A small helical binder against a NinX family phage protein

A tyrosine sits on a loop of our target, offering both an aromatic face and a hydroxyl group. Beside it runs a stretch of strands unusually rich in methionine. That surface belongs to a NinX family phage protein from Chromobacterium, and we followed a 93-residue minibinder against it as a script made changes. All structures here were predicted, and every effect rests on a computed assessment of the interface, with nothing measured.

The target sequence was: MKVKAHELEGVALDWAVAKLRGVALSQVPLKRMLKTYGVLRLRHGALYSPSTEWAQGGPIVEQEQLQLMHMWDCGGWSAMRYDNMRSVSGPNPLTAAMRCYVMNRVDGEIDVPDELLCA

The starting binder was: GPTMKGKSKRQMLTFAFQLGEQIEARIPGTRSEKELELWLRFVRNAHADIVEAFDDHPSPEDTEDNLRFKDKVLRLLKKLERLLIRRLREVRQ

Structure prediction before any mutation:
């Protein structure tokens, strides 16, 4: 299903990041992967959740040179690539950052497997 | 547009104001023509995006307080545009 980059969250967002970075996921079906682990699993066995794990998302923030800003008056976070001043919001810094990564690599939307969109 | 994607009206105003104040503080010390041009594009795009959001998509979020804040943010963005144009002329000499 087509999903707007700025609306991606959770496992669907993590999947989009994995796809765009060319990260090899486990060959286990996605539905089974979610039931067993609650998050994505890489081919070599490690769990993958850059939108919730700083150890995985932080290197992406650094590579992309993202500016992160807390919007103190109304809450939420903004992530922006400084070299084009394009920003996107999220409920926390890693979600905003990963949305920003995806937004700058797709033309507005990305096709996400349906099983990742039904909680 | 892509300058402030996925932000509510209040988030657009807060983000533009916070970033705008940071830019304002840095203009006098900035010699980079590229950075000044990037900021100029941002303030113009942010101004247009805010005007479009409030003019084209009226909503209950358009409280008296938010409309006053909008006017304050738009005035800051126009001030910044003038300061950035002047600073670019100084740097280019």
């Amino acid at each position: 299903m087509k999903v707007k980059a700025h609306e991606l969250e959770g496992v669907a967002l993590d999947w989009a990041v994995a796809k765009l970075r060319g990260v090899a996921l486990s060959q286990v079906p996605l539905k089974r992967m979610l039931k067993t682990y609650g998050v994505l699993r890489l081919r070599h066995g490690a769990l993958y959740s850059p939108s919730t794990e700083w150890a995985q998302g932080g290197p992406i923030v650094e590579q992309e040179q993202l500016q992160l800003m807390h919007m103190w008056d109304c809450g939420g976070w903004s992530a922006m690539r400084y070299d084009n001043m394009r920003s996107v919001s999220g409920p926390n810094p890693l979600t905003a950052a990963m949305r920003c990564y995806v937004m700058n690599r797709v033309d507005g939307e990305i096709d996400v497997p349906d099983e990742l969109l039904c909680a | 547009g892509p300058t402030m994607k996925g932000k509510s009206k209040r988030q657009m105003l807060t983000f533009a104001f916070q970033l705008g104040e940071q830019i304002e503080a840095r203009i006098p010390g900035t010699r980079s023509e590229k950075e000044l041009e990037l900021w100029l594009r941002f303030v113009r795009n942010a101004h247009a995006d805010i005007v479009e959001a409030f003019d084209d998509h009226p909503s209950p979020e358009d409280t008296e307080d938010n409309l006053r804040f909008k006017d304050k943010v738009l005035r800051l963005l126009k001030k910044l545009e003038r300061l950035l144009i002047r600073r670019l002329r100084e740097v280019r000499q």

The binder's opening loop ran along the target's S87 and S89, hydrogen bonding backbone to backbone. Its first helix crossed the target's M69 and M71, and its second reached M85 and that tyrosine, Y82. Each design was compared with the best so far, which we call the incumbent.

We began with F15→L, upon which the complex was predicted to form far less readily. The binder's F15 had rested against the target's M69, M71, S78 and S87. Leucine only grazed M69 and the serines, and the binder's opening loop lost some of its hold too. A broad aromatic ring probably covered this patch in a way that a smaller, branched side chain could not.

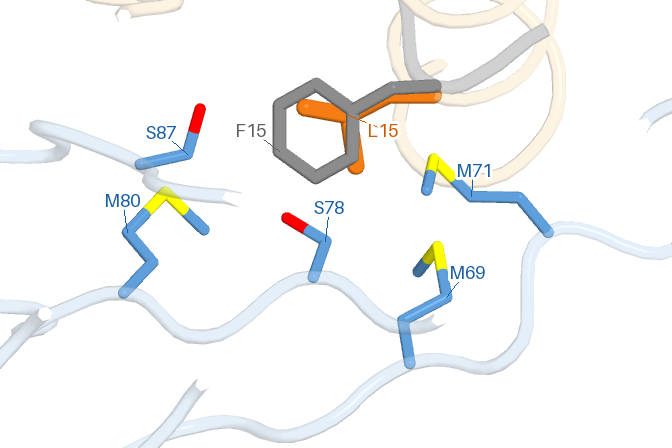
F15→L near target M69, M71, S78 and S87, with the old side chain gray, the new one orange and target residues blue. Only one of the repeated predictions is pictured each time, with dashes for its possible hydrogen bonds; the text follows the consensus of the predictions, so the two can differ.

Following T3→D with L38→Y, predicted affinity fell far below the incumbent's. The binder's T3 had hydrogen bonded to the target's S87, while L38 had lain against D83 and M85. The variant could not be placed reliably, so we had no new contacts to read and could blame neither change alone.

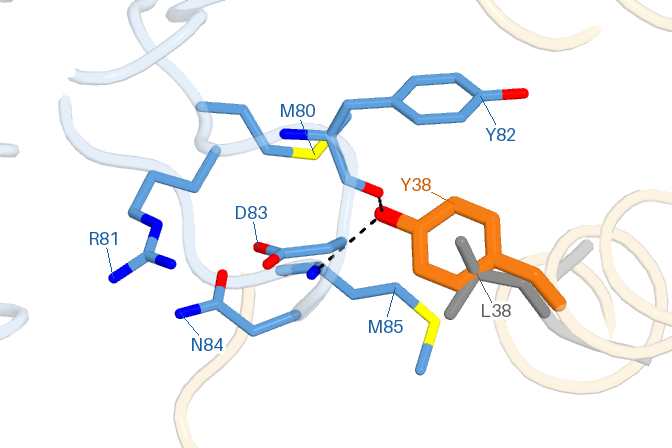
L38→Y near target Y82, D83 and M85.

P2→D with R10→K was flagged as probably indistinguishable from the incumbent, which stayed. Aspartate only brushed the target's R86 and S87, where proline had made firm contact. Lysine kept arginine's contact with the target's C74 but lost the salt bridge to D73. Neither the proline contacts nor that bridge seemed essential, though the positive charge remained.

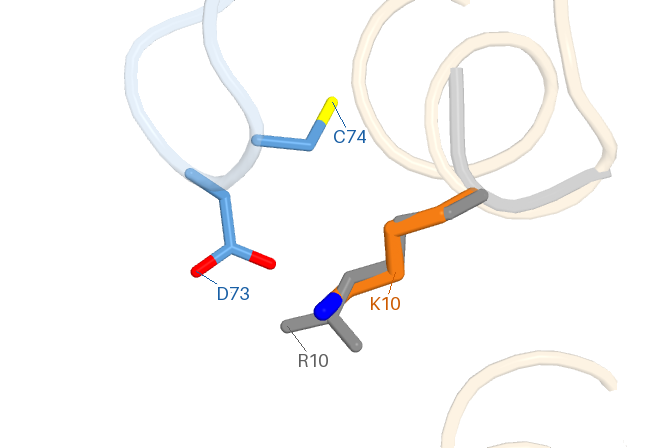
R10→K beside target D73 and C74.

Our model estimated that F15→R with F69→M greatly diminished binding. No trustworthy arrangement emerged. The binder's F69, in its third helix, had hardly reached the target's D73, whereas F15 had been nestled among methionines. A charge on that greasy patch was the likelier culprit, although the pair did not separate the effects.

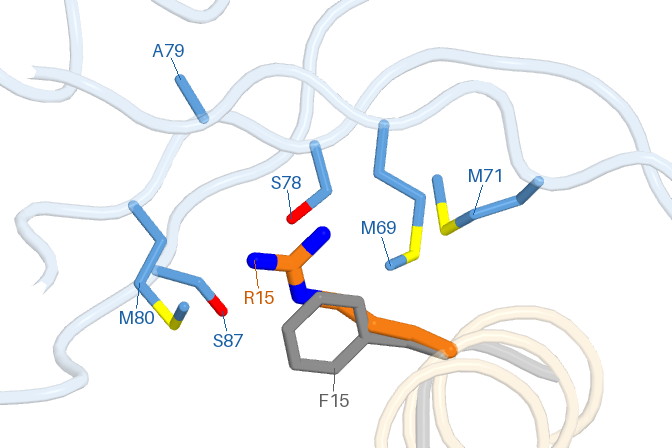
F15→R laid onto the earlier design's pose, near target M69, M71, S78 and S87.

With Q11→M and T14→H, the binder was expected to bind far worse. Methionine kept glutamine's contacts with the target's M71 and C74, but had no amide to hydrogen bond with the backbone of G75. Histidine stayed against D73 and C74 while losing threonine's contact with M71. Either loss could have mattered.

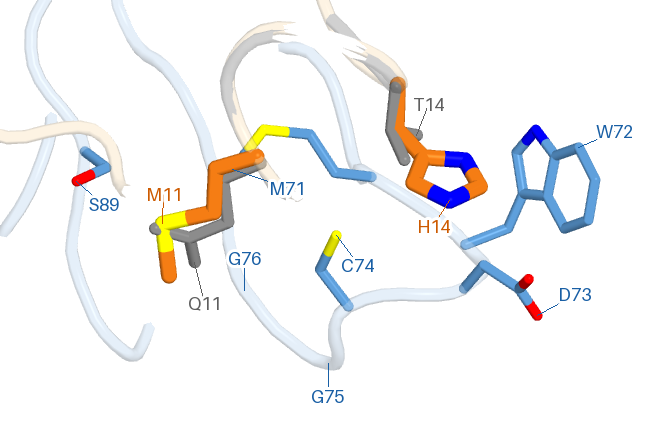
Q11→M and T14→H near target M71, D73, C74 and G75.

The modeled complex suggested that F15→Q with L38→P loosened binding greatly. The binder's placement was too uncertain to show what replaced the old contacts. Glutamine put a polar group where a ring had met the target's methionines, and proline, lacking a backbone amide hydrogen, may have disturbed the second helix.

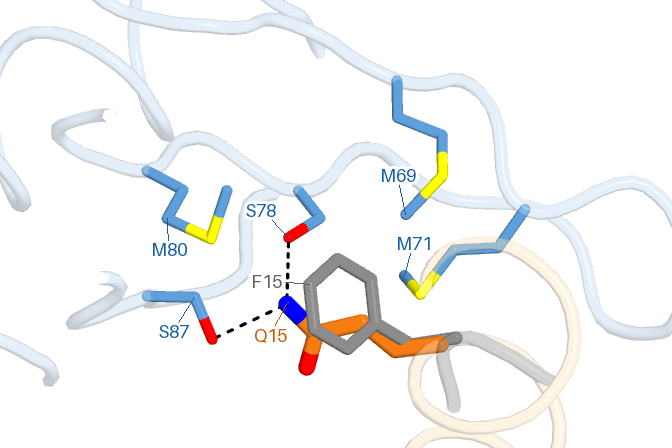
F15→Q near target M69, M71, S78 and S87.

Upon K5→M with E35→V, the complex was predicted to form about as readily, and the incumbent stood. Methionine reproduced lysine's contacts with the target's H6, V88 and M103, along with its backbone bonds. Valine gave up glutamate's hold on the target's Y82, and the binder's W39 traded its hydrogen bond to Y82 for contact with M85. So the tyrosine apparently did not need all its polar partners.

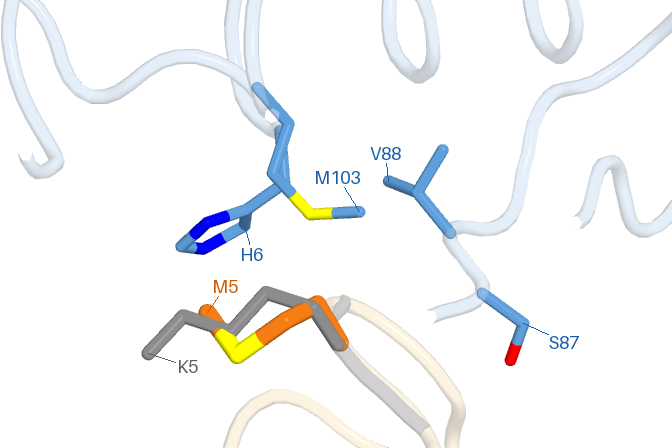
K5→M near target H6, V88 and M103.

Predicted affinity decreased sharply following G6→N with F15→V. Asparagine kept the backbone bond to the target's S89 and added contact with H6, including a hydrogen bond to its backbone. But valine reached only M71 of the patch that phenylalanine had covered, and the binder's P2 came away. Since shrinking F15 alone had been costly, valine was the natural suspect.

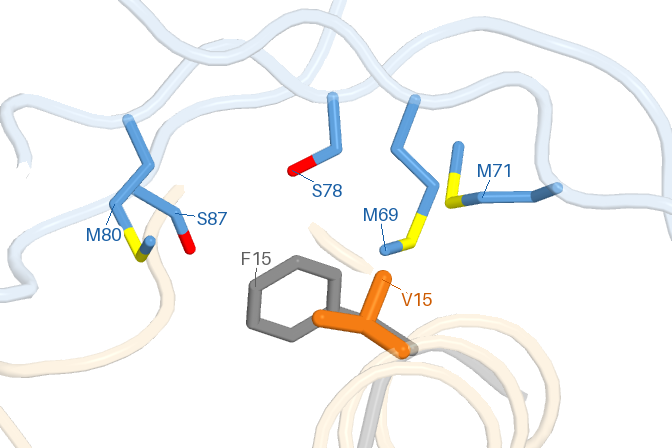
F15→V near target M69, M71, S78 and S87.

E35→D with L38→I was flagged as probably looser than the incumbent. The shorter aspartate still hydrogen bonded to the target's Y82 but no longer lay against it. Isoleucine kept M85 and exchanged D83 for Y82, while the binder's R26 and P2 lost their partners. Because position 35 had tolerated valine, we might suspect the isoleucine, whose branch sits close to the helix backbone.

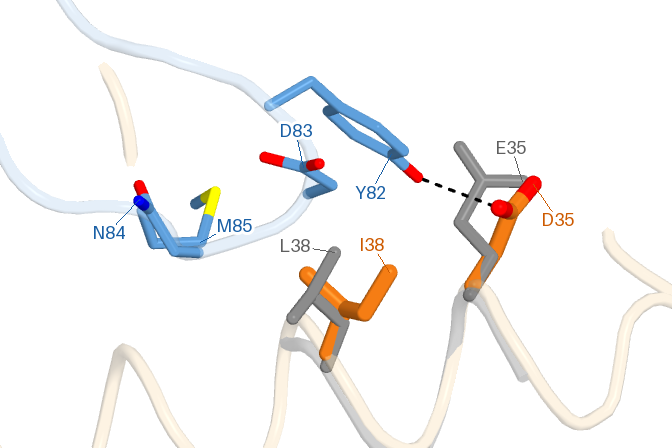
E35→D and L38→I near target Y82, D83 and M85.

Our model estimated that T3→I with L38→V diminished binding. Isoleucine preserved threonine's bonds to the target's S87 and picked up R86, which the binder's P2 released. Valine held M85 but fell short of D83. That shorter reach could account for the decline, though the loop had shifted as well.

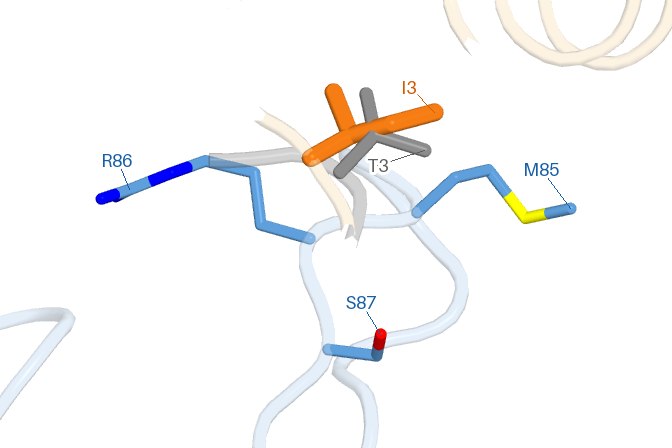
T3→I beside target M85, R86 and S87.

With L19→V, the binder was expected to bind about equally well, so the change was not kept. Leucine had touched the target's M69 and M80, and valine touched only M69. The binder's F15 took up contact with M80, perhaps compensating, and its T14 gained a hydrogen bond to the target's D73.

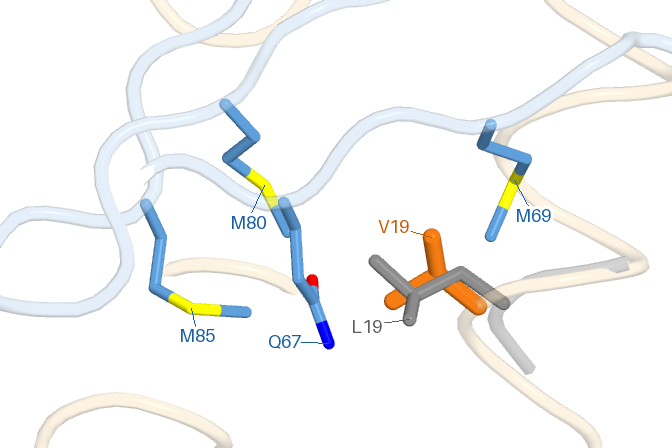
L19→V near target M69 and M80.

The modeled complex suggested that G1→S with T14→S tightened binding, and this became the incumbent. Position 1 made no lasting target contact before or after. At position 14, serine stayed against the target's M71 and replaced threonine's close contacts with D73 and C74 by a hydrogen bond to D73. Shedding a methyl group may have eased the fit. The bond alone was a doubtful explanation, since a similar one had appeared with L19→V without benefit.

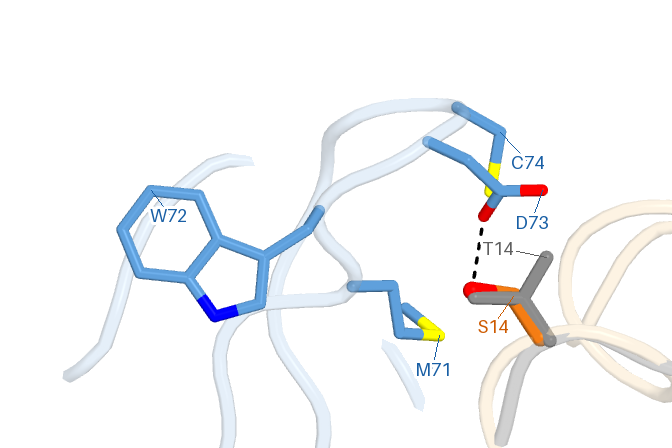
T14→S near target M71, D73 and C74.

Upon S14→N with L38→K, the complex was predicted to form less readily than the new incumbent's. Asparagine kept serine's interactions and added the target's C74. Lysine kept M85 and left D83 for Y82, bonding to its backbone. Meanwhile, the binder's Q18 lost its bond to the target's W72, and L19 lost M69. Extra bulk at position 14 may have nudged the first helix, but lysine could also have been responsible.

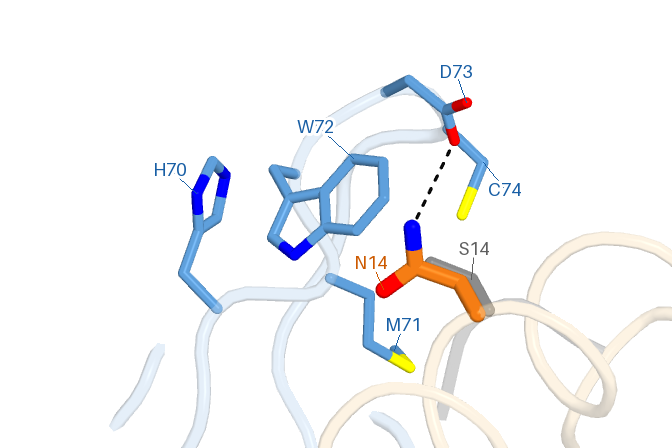
S14→N near target M71, W72, D73 and C74.

Following K5→S, predicted affinity increased, and this design took over, carrying S1 and S14 with it. Serine kept the backbone bonds to the target's S87 and S89 and the contact with V88, while giving up lysine's reach to H6 and M103. The contacts did not explain the gain. Since the similarly long methionine had brought no benefit, perhaps a short side chain let the loop settle more comfortably.

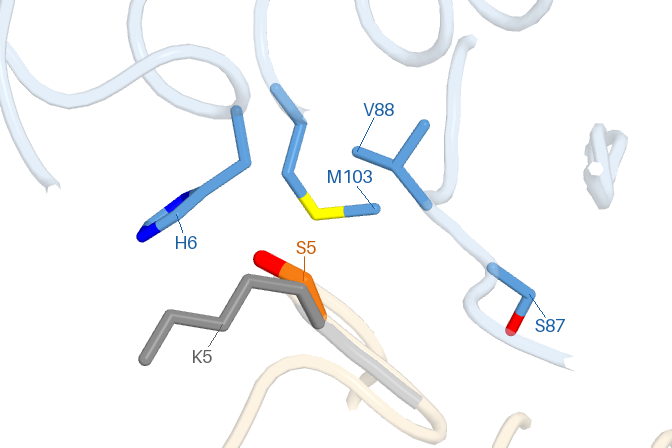
K5→S near target H6, S87, V88 and M103.

R10→E with L38→I was flagged as probably looser than the incumbent. Glutamate still touched the target's C74, but replaced the salt bridge with a negative charge near D73, where repulsion was plausible. Isoleucine kept leucine's partners, D83 and M85. Still, it had appeared in an earlier weaker design, so we could not assign the loss to charge alone.

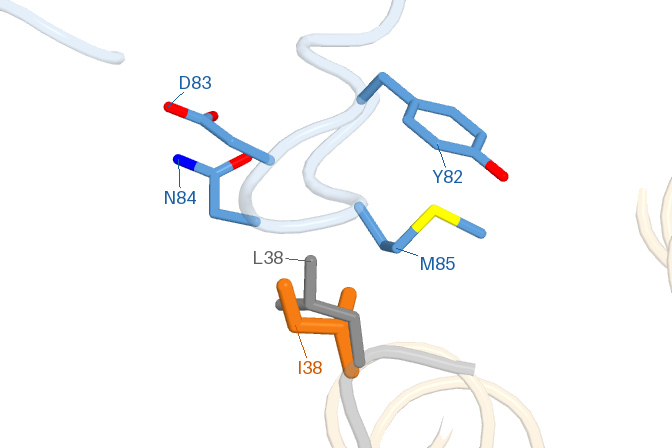
L38→I near target Y82, D83 and M85.

Our model estimated that S5→G with R10→N diminished binding. Glycine kept the backbone bonds but lost the target's V88, and the binder's T3 lost its backbone pairing with S87. Asparagine made no salt bridge to D73 and scarcely reached C74. A floppier loop, the missing positive charge, or both could have been at work.

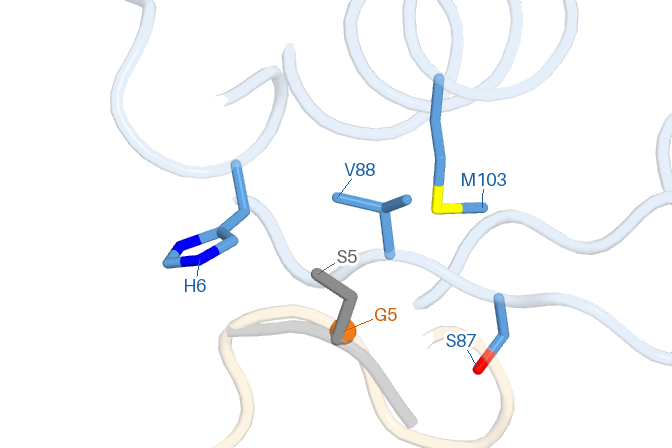
S5→G near target S87 and V88.

With L38→F, the binder was expected to bind far worse. The ring kept the target's D83 and M85 and added Y82, and the binder's Q18 and R41 gained contacts too. Yet across the interface, the binder's P2 lost R86 and S87, and its K7 lost M71. The larger side chain may have tilted the binder, reminding us that added contacts need not mean a better fit.

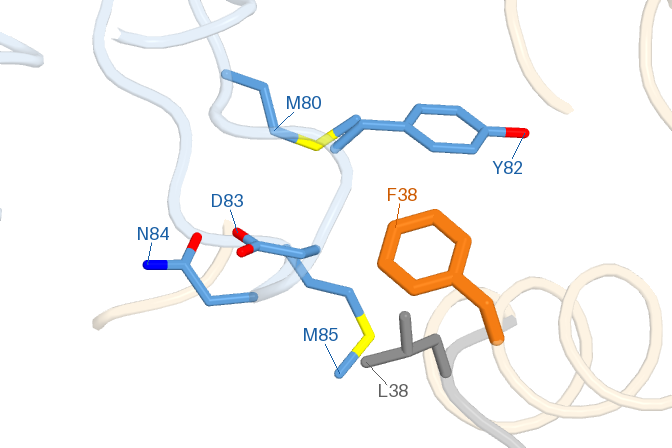
L38→F near target Y82, D83 and M85.

The best design overall combined G1→S, T14→S and K5→S. It was predicted to bind far better than the start, with a confidently modeled interface, although S14 was no longer among its steady contacts.

Its sequence was: SPTMSGKSKRQMLSFAFQLGEQIEARIPGTRSEKELELWLRFVRNAHADIVEAFDDHPSPEDTEDNLRFKDKVLRLLKKLERLLIRRLREVRQ

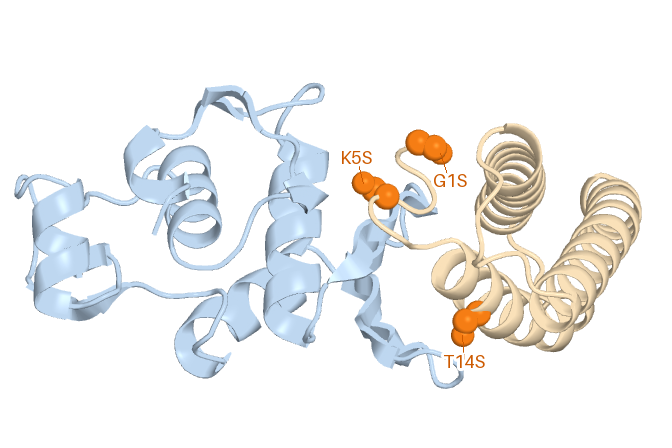
The whole final complex, with the target pale blue, the binder pale orange and the side chains changed from the start as orange spheres.

So what did this target want? The predictions favored phenylalanine at binder position 15, spread over the target's M69 and M71, and leucine at 38, against D83 and M85. Every design that replaced either fared worse, and the single changes argued against shrinking the first or enlarging the second. They also favored an opening loop paired with the target's S87 and S89, with serine at position 5, where long side chains offered less and glycine was suspect.

More tentatively, the predictions favored a small polar residue at binder position 14, glutamine at 11 for the target's G75 backbone, and a positive charge at 10 near D73. Bulk at 14 and acid at 10 looked like things to avoid. Positions 2, 19 and 35 allowed some freedom, and even the prominent Y82 of the target appeared to matter less than a close fit over the methionines beside it.